# Editing a nanobody against a MarR family regulator

The target is a MarR family transcriptional regulator from Halalkalicoccus: MSDPVELGCELLEHCEDEALELSAAVDRLETVTTDPHLTREILDTAEKRGIITREDGLIRPRRGAFVSFESEVVTKEGEFSCRRCGAGLSTGHFIRFESGEHGPFGSSCVRKVTGRE

The starting nanobody, numbered sequentially along its chain, is: QVQLVESGGGLVQPGGSLRLSCAASGFTISSYWLAWFRQAPGKEREGVSWLGRRNGGGTYVDSVKDRFTISRHNANNTVYLQMNMLKPEDTAIYYCAAMDVLSFLDFDGDGDYWGQGTQVTVSS

Predicted starting complex, target first:
């Protein structure tokens, strides 16, 4: 079982955006947790660890444009609900992190949560 | 004329249910984090439930977990709180709030939109 603080930090680390609004970062973290206390803890921890910087309502992943192509998304067949939008899925997309997998997502939602649009 | 208007409060027996509604006008809730707060007589206002901008599940304080359900319906610009298995301790004025991201991360509704409140009374 993955620690939600660690999972959230890994999600931010795998964001491909050069910069994103704080509100958008929180939207992505909602796929990990909807608890405002944990959400704040993830952001504070990620900043302390240098995974992100925060400036005037923007989040800048330190790995920015260099992270994109090494994120690994695996697919599994089954019955799933997308963690981002709630839609029913027959194919789940999972992001492979060092601490475990994050998902399931639909194909469009997995791109949105990682900034790969 | 921006406002949030709560409705659906009232007097209910212990174990009963109520569904609170909070209709927004003059702005759209889709861009906001949503919450319900409550304040019992003589007590500080406390957060009850929070809901993000996506279609995920809500967060709840422990005292209401598994009894209350927060939801949003963006098409009719309304947020709801379904309250089941009500207890006398749930007696309070209930307020809805629409929060920006900073208010959400500080666990309050300061600086954004608040309703006027609706009374919920659970008779013992």
């Amino acid at each position: 079982m993955s620690d939600p603080v660690e999972l959230g930090c890994e999600l931010l680390e795998h964001c491909e955006d050069e910069a994103l609004e704080l509100s958008a970062a929180v939207d992505r973290l909602e796929t990990v947790t909807t608890d405002p206390h944990l959400t704040r803890e993830i952001l504070d921890t990620a900043e302390k660890r240098g995974i992100i910087t925060r400036e005037d309502g923007l989040i800048r992943p330190r790995r920015g444009a260099f992270v994109s192509f090494e994120s690994e998304v695996v697919t599994k067949e089954g019955e799933f609900s997308c963690r981002r939008c709630g839609a029913g899925l027959s194919t789940g997309h999972f992001i492979r992190f060092e601490s475990g997998e994050h998902g399931p997502f639909g194909s469009s939602c997995v791109r949105k949560v990682t900034g790969r649009e | 004329q921006v406002q949030l208007v709560e409705s659906g409060g009232g007097l209910v027996q212990p174990g009963g249910s109520l569904r609170l509604s909070c209709a927004a006008s003059g702005f759209t809730i889709s861009s906001y984090w949503l919450a319900w707060f409550r304040q019992a007589p003589g007590k500080e206002r406390e957060g009850v439930s929070w809901l993000g901008r996506r279609n995920g599940g809500g967060t709840y304080v422990d005292s209401v977990k598994d009894r209350f359900t927060i939801s949003r319906h963006n098409a009719n610009n309304t947020v709801y709180l379904q309250m089941n298995m009500l207890k006398p301790e749930d007696t309070a004025i209930y307020y809805c709030a629409a929060m920006d991201v900073l208010s959400f991360l500080d666990f309050d509704g300061d600086g954004d939109y608040w309703g006027q409140g609706t009374q919920v009374t659970v008779s013992s």

All structures and binding effects here are computed estimates that still need testing by experiment.

## Alanine in place of Gly52 and Thr59, tyrosine in place of Arg54, phenylalanine in place of Leu105

This design ranks far below the start. In CDR2, Tyr54 gives up the salt bridge to target Asp27, and Ala59 loses the hydrogen bonds to target Thr34 and Asp35. In CDR3, Phe105 no longer reaches target Leu22 or Leu43. Any of these losses could contribute.

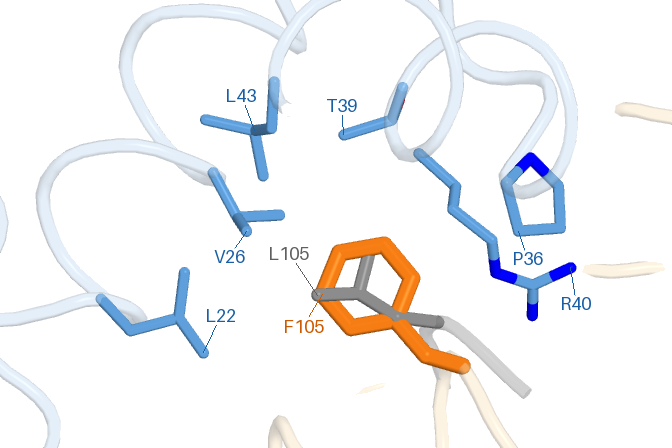
Phenylalanine (orange) in place of Leu105 (gray), with target residues including Leu22, Val26 and Leu43 in blue. The close-ups each come from a single predicted structure, whose polar contacts are dashed; some don't hold up in repeat predictions, and the text doesn't count them.

## Methionine in place of Val101, leucine in place of Phe104

The pair is predicted to be severely damaging. The original CDR3 side chains together cover target Leu22, Ser23, Val26 and Pro36. The edited nanobody cannot be placed reliably, so a poorer fit is only a guess.

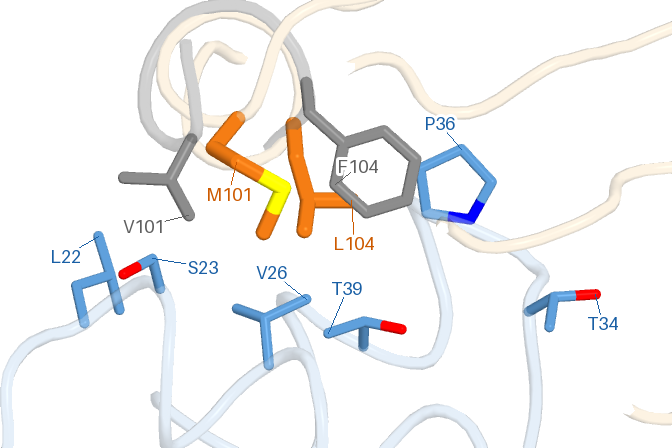
Methionine and leucine in place of Val101 and Phe104, with target Val26 and Pro36.

## Leucine in place of Gly52 and Arg53, proline in place of Thr59, phenylalanine in place of Leu105

Again the design ranks far lower, and no dependable complex emerges. Leucine cannot reproduce Arg53's salt bridge to target Asp27, and proline lacks the hydroxyl that Thr59 offers target Thr34.

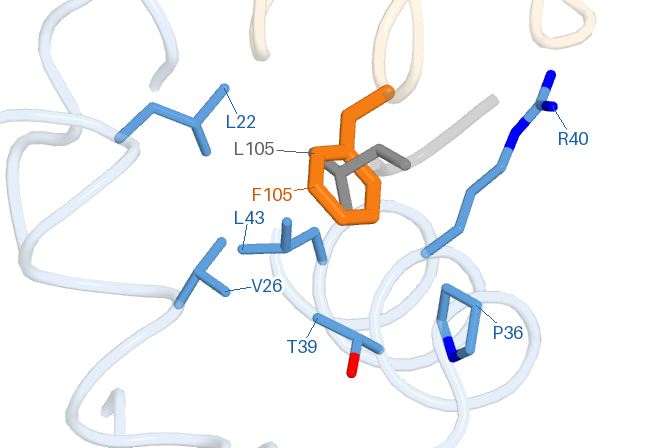
Phenylalanine in place of Leu105, with target Thr39, Arg40 and Leu43.

## Phenylalanine in place of Arg54, tyrosine in place of Phe107

This pair ranks higher and becomes the current lead. Binder Arg54 pairs with target Asp27 but sits close to the positive target Arg84. Phe54 lies against both and against target Glu30, plausibly relieving repulsion, while binder Gly56 gains a backbone hydrogen bond to Arg84. Tyr107 keeps target Pro36 and His37 but loses Arg40. Neither edit is tested alone.

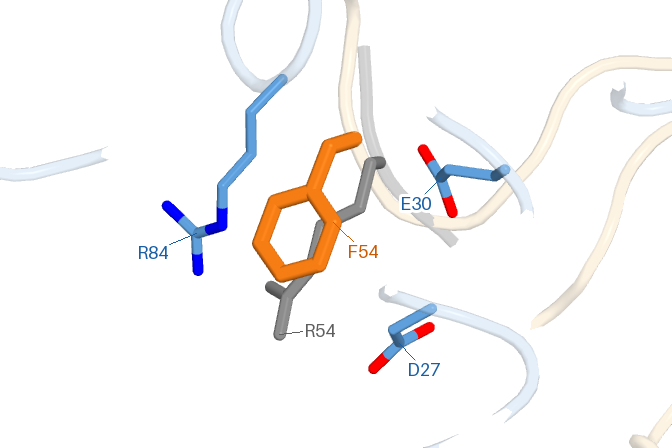
Phenylalanine in place of binder Arg54, with target Asp27, Glu30 and Arg84.

## Leucine in place of Ile29, threonine in place of Asn55

These edits are predicted to be damaging. Position 29 in CDR1 makes no lasting target contact either way. Thr55 engages target Glu30, but two hydrogen bonds disappear, from binder Trp50 to target Thr34 and from binder Gly56 to target Arg84.

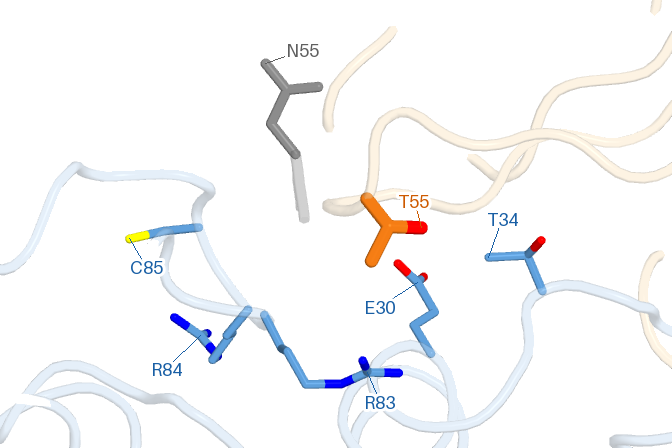
Threonine in place of Asn55, with target Glu30 and Arg84.

## Threonine in place of Asn55, asparagine in place of Gly57, alanine in place of Gly58, isoleucine in place of Val101

The combination ranks higher, and all four edits enter the current lead. Two CDR2 positions that only grazed the target now form hydrogen bonds: Thr55 to target Glu30, and Asn57 to the backbone of target Glu30 and Arg83. Ala58 remains peripheral, while Ile101 trades target Leu22 and Ser23 for Pro36. Thr55 also appears in the previous design, so its value may depend on its neighbours.

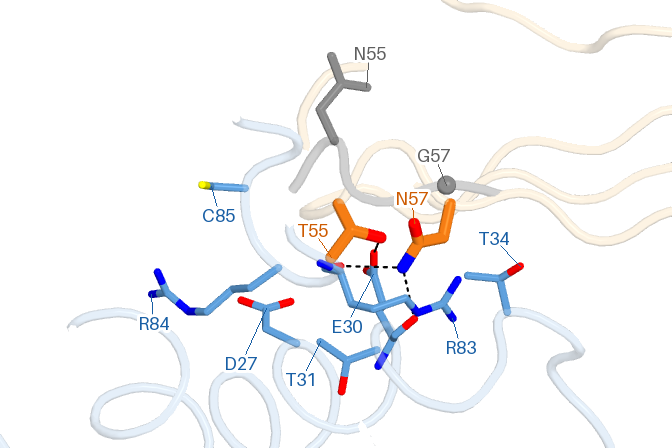
Threonine and asparagine in place of Asn55 and Gly57, with target Glu30, Arg83 and Arg84.

## Leucine in place of Trp33, glycine in place of Arg53, isoleucine in place of Phe104, tyrosine in place of Leu105

The result ranks far below the current lead. Gly53 forfeits the salt bridge to target Asp27, Leu33 retains only target Pro36, and Ile104 loses the ring's packing against target Pro36, His37 and Arg40. New contacts from Tyr105 apparently cannot compensate.

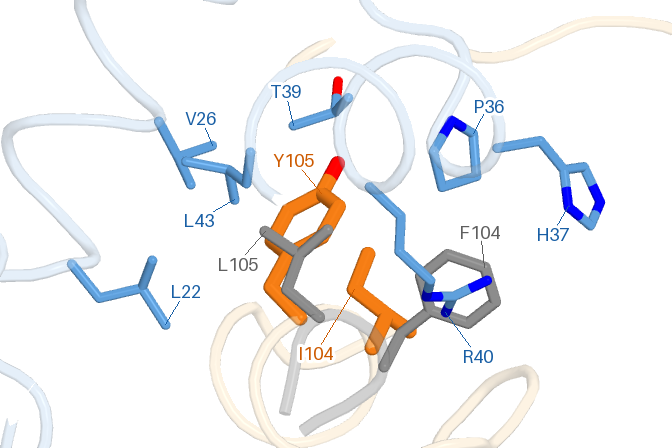
Isoleucine and tyrosine in place of Phe104 and Leu105, with target Pro36, His37 and Arg40.

## Tyrosine in place of Gly52 and Phe54, lysine in place of Thr55, arginine in place of Asn57

Heavy damage is predicted. Tyr52 reaches target Glu30, but positions 54, 55 and 57 all lose their hydrogen bonds to it. Lys55 and Arg57 also bring positive charge near target Arg84, which is probably unfavourable.

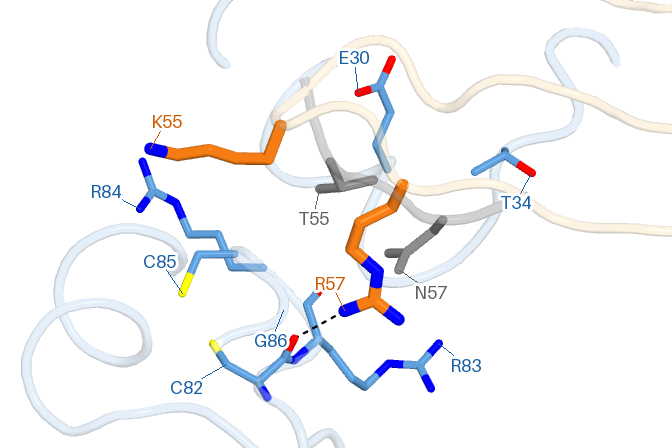
Lysine and arginine in place of Thr55 and Asn57, with target Glu30, Arg83 and Arg84.

## Valine in place of Trp33, serine in place of Leu34, isoleucine in place of Asn57, glutamate in place of Asp106

This set ranks lower. Val33 touches only target Pro36, Ile57 replaces hydrogen bonds with packing, and Glu106 exchanges a salt bridge to target Arg54 for contact with target Leu22. Binder position 34 has no stable target contact, so any effect of serine may come through the nanobody's fold.

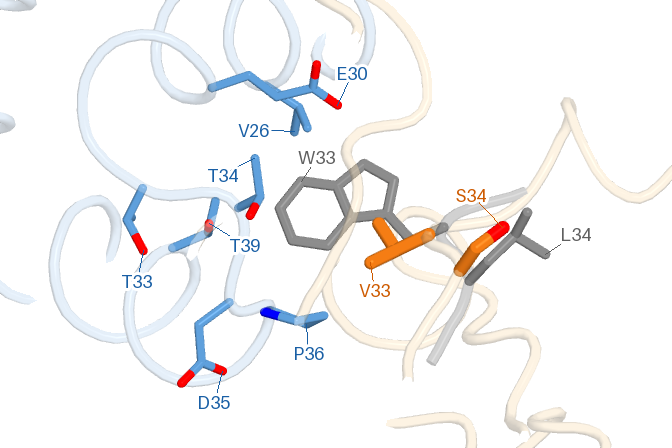
Valine and serine in place of Trp33 and Leu34, with target Glu30 and Pro36.

## Valine in place of Thr55, serine in place of Thr59, glutamine in place of Leu102, phenylalanine in place of Leu105

The design falls far down the ranking. Valine matches threonine's shape but lacks its hydroxyl, and position 55 loses its hydrogen bonds to target Glu30. Gln102 largely withdraws from target Leu22 and Ser23, and Phe105 loses target Arg40. Ser59 preserves the bonds to target Thr34, making it a less likely cause.

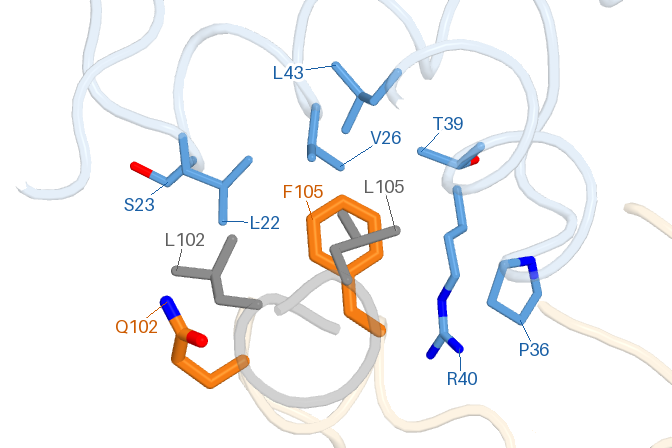
Glutamine and phenylalanine in place of Leu102 and Leu105, with target Leu22, Ser23 and Arg40.

## Valine in place of Trp33, arginine in place of Ser103

The pair is predicted to be tolerated, ranking about level, and the current lead stays. Shrinking Trp33 sheds contacts with target Val26, Glu30 and Thr34. Perhaps in compensation, binder Trp50 settles against target Thr34 and Asp35, and binder Arg53 bonds to the backbone of target Ser23. Neither residue at 103 holds a target contact.

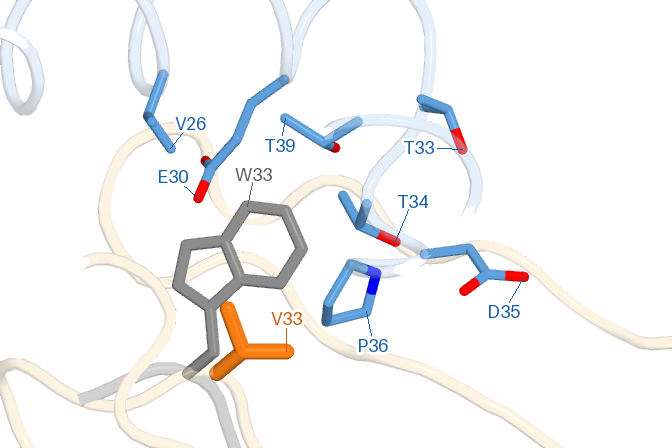
Valine in place of Trp33, with target Val26, Glu30 and Pro36.

## Valine in place of Trp33, leucine in place of Met99, arginine in place of Ser103, glutamate in place of Asp106

Together these are predicted to be advantageous, and all four join the current lead. Comparison with the previous design points to Leu99, Glu106 or both. Yet Leu99 loosens its contact with target Pro36, and Glu106 rests on target Leu22 instead of pairing with target Arg54. The contacts do not explain the gain.

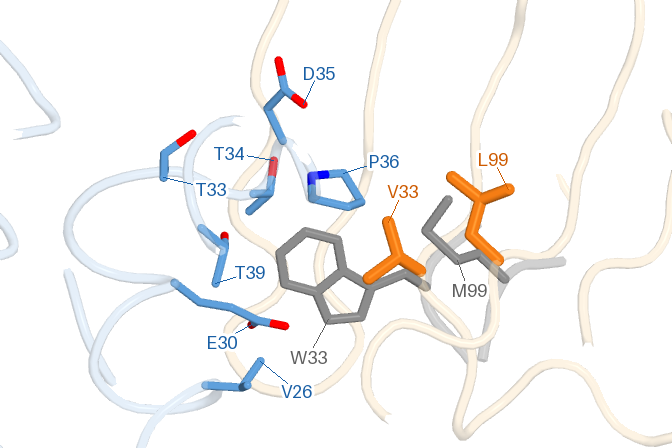
Valine and leucine in place of Trp33 and Met99, with target Thr34 and Pro36.

## Glycine in place of Phe54, isoleucine in place of Asn57 and Leu99, tyrosine in place of Phe104

This design ranks much lower. Gly54 has no ring to lay against target Asp27 and Arg84, Ile57 loses asparagine's hydrogen bonds, and binder Thr55 loosens from target Glu30. Ile99 meets target Pro36, and Tyr104 keeps its packing but drops a backbone bond to target Arg40. Most of the visible loss lies in CDR2.

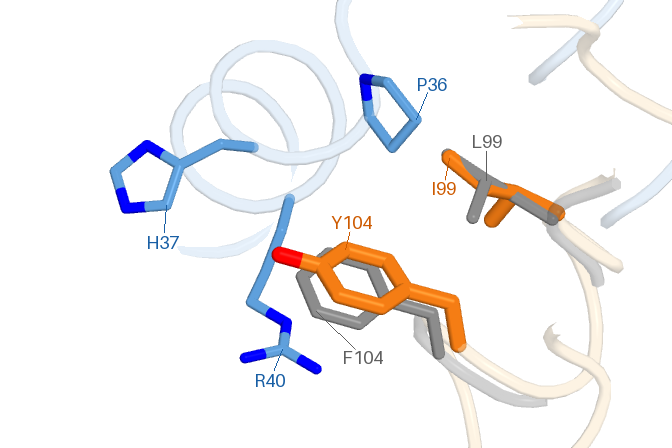
Isoleucine and tyrosine in place of Leu99 and Phe104, with target Pro36, His37 and Arg40.

## Aspartate in place of Val33, phenylalanine in place of Leu99, tryptophan in place of Phe104 and Tyr107

These edits are predicted to be strongly damaging. Asp33 puts a negative charge beside target Glu30, Trp107 loses target Arg40 and Asp44, and binder Arg53 loses its salt bridge. Phe99 and Trp104 both lie against target Pro36 and His37, evidently without offsetting the cost.

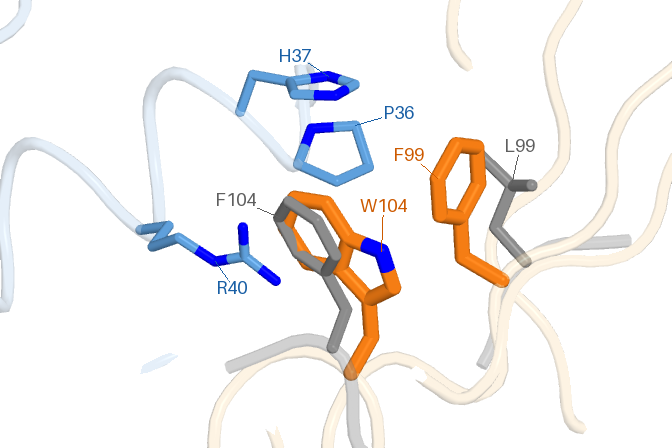
Phenylalanine and tryptophan in place of Leu99 and Phe104, with target Pro36, His37 and Arg40.

## Methionine in place of Leu51, serine in place of Gly52, glutamate in place of Phe54, lysine in place of Tyr107

The ranking drops steeply, and the binding geometry is uncertain. Judging from the old contacts, Glu54 might repel target Asp27, and Lys107 might repel target Arg40.

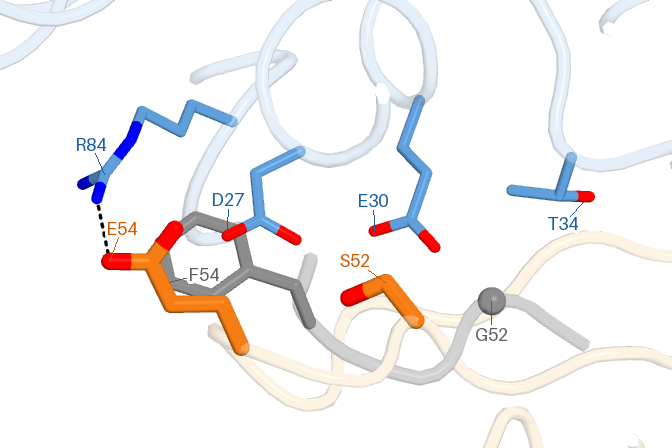
Serine and glutamate in place of Gly52 and Phe54, with target Asp27, Glu30 and Arg84.

## Isoleucine in place of Gly52, tryptophan in place of Phe104

This pair ranks far lower, with no trustworthy model of the complex. Gly52 skims target Glu30 and Thr34, where a branched side chain may disturb the loop. Trp104 keeps its contacts in an earlier design, although that one also ranks poorly.

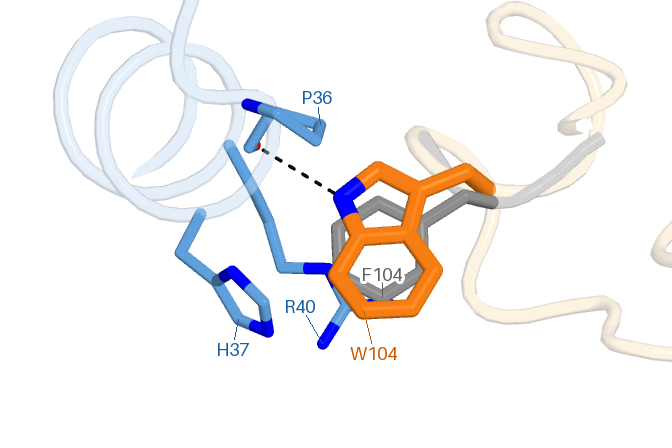
Tryptophan in place of Phe104, with target Pro36, His37 and Arg40.

## Phenylalanine in place of Val33, glutamine in place of Leu51, threonine in place of Ala58, lysine in place of Ile101

The set is predicted to be very damaging, and its placement is unresolved. One possible cause is charged Lys101, where isoleucine sits against the uncharged target Val26, Pro36 and Thr39.

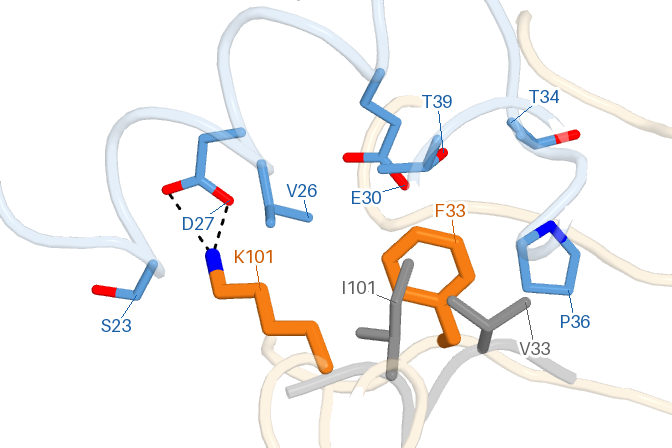
Phenylalanine and lysine in place of Val33 and Ile101, with target Val26, Pro36 and Thr39.

## Leucine in place of Arg53 and Phe54, lysine in place of Asn57, threonine in place of Ala58

The design ranks far beneath the current lead and yields no reliable contacts. Removing the charged partner of target Asp27 and bringing lysine near target Arg83 are both plausible costs.

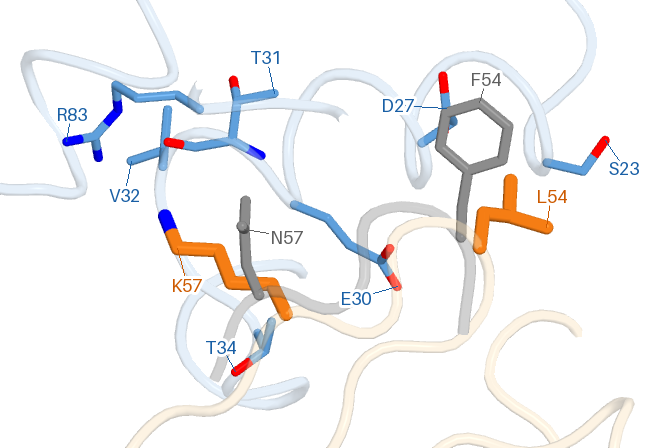
Leucine and lysine in place of Phe54 and Asn57, with target Asp27, Glu30 and Arg83.

## The final design and what the predictions favour

The best design ranks far above the start and has a confidently modelled interface. It carries Val33, Phe54, Thr55, Asn57, Ala58, Leu99, Ile101, Arg103, Glu106 and Tyr107.

Its sequence is: QVQLVESGGGLVQPGGSLRLSCAASGFTISSYVLAWFRQAPGKEREGVSWLGRFTGNATYVDSVKDRFTISRHNANNTVYLQMNMLKPEDTAIYYCAALDILRFLEYDGDGDYWGQGTQVTVSS

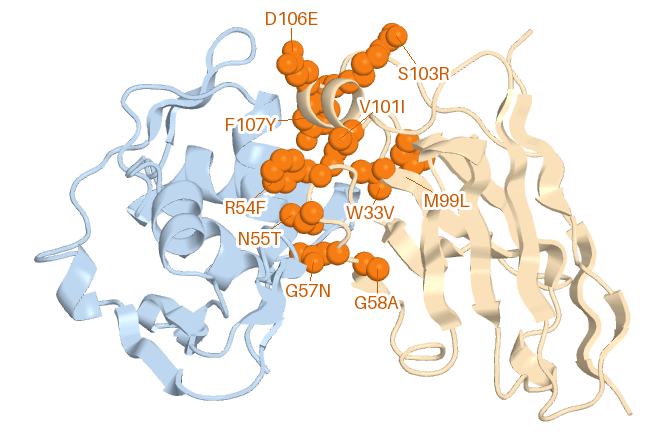
The final complex, with the target pale blue, the binder pale orange and side chains that differ from the start as orange spheres.

In CDR2, the predictions favour a positive Arg53 for target Asp27 and a neutral ring at 54 against target Asp27 and Arg84. They also favour small polar side chains at 55, 57 and 59, which hydrogen-bond to target Glu30, Arg83 and Thr34.

In CDR3, they favour aliphatic residues at 101, 102 and 105 over target Leu22, Val26, Thr39 and Leu43. Phenylalanine at 104 suits target Pro36, His37 and Arg40, and tyrosine at 107 reaches target Asp44. Position 33 in CDR1 need not be large.

The models argue against enlarging binder Gly52, replacing Arg53 or Phe104, putting an aromatic residue at 105, stripping CDR2 of hydrogen bonds, or adding charge beside like charge. Because every edit is tested in company, these are inferences from combinations.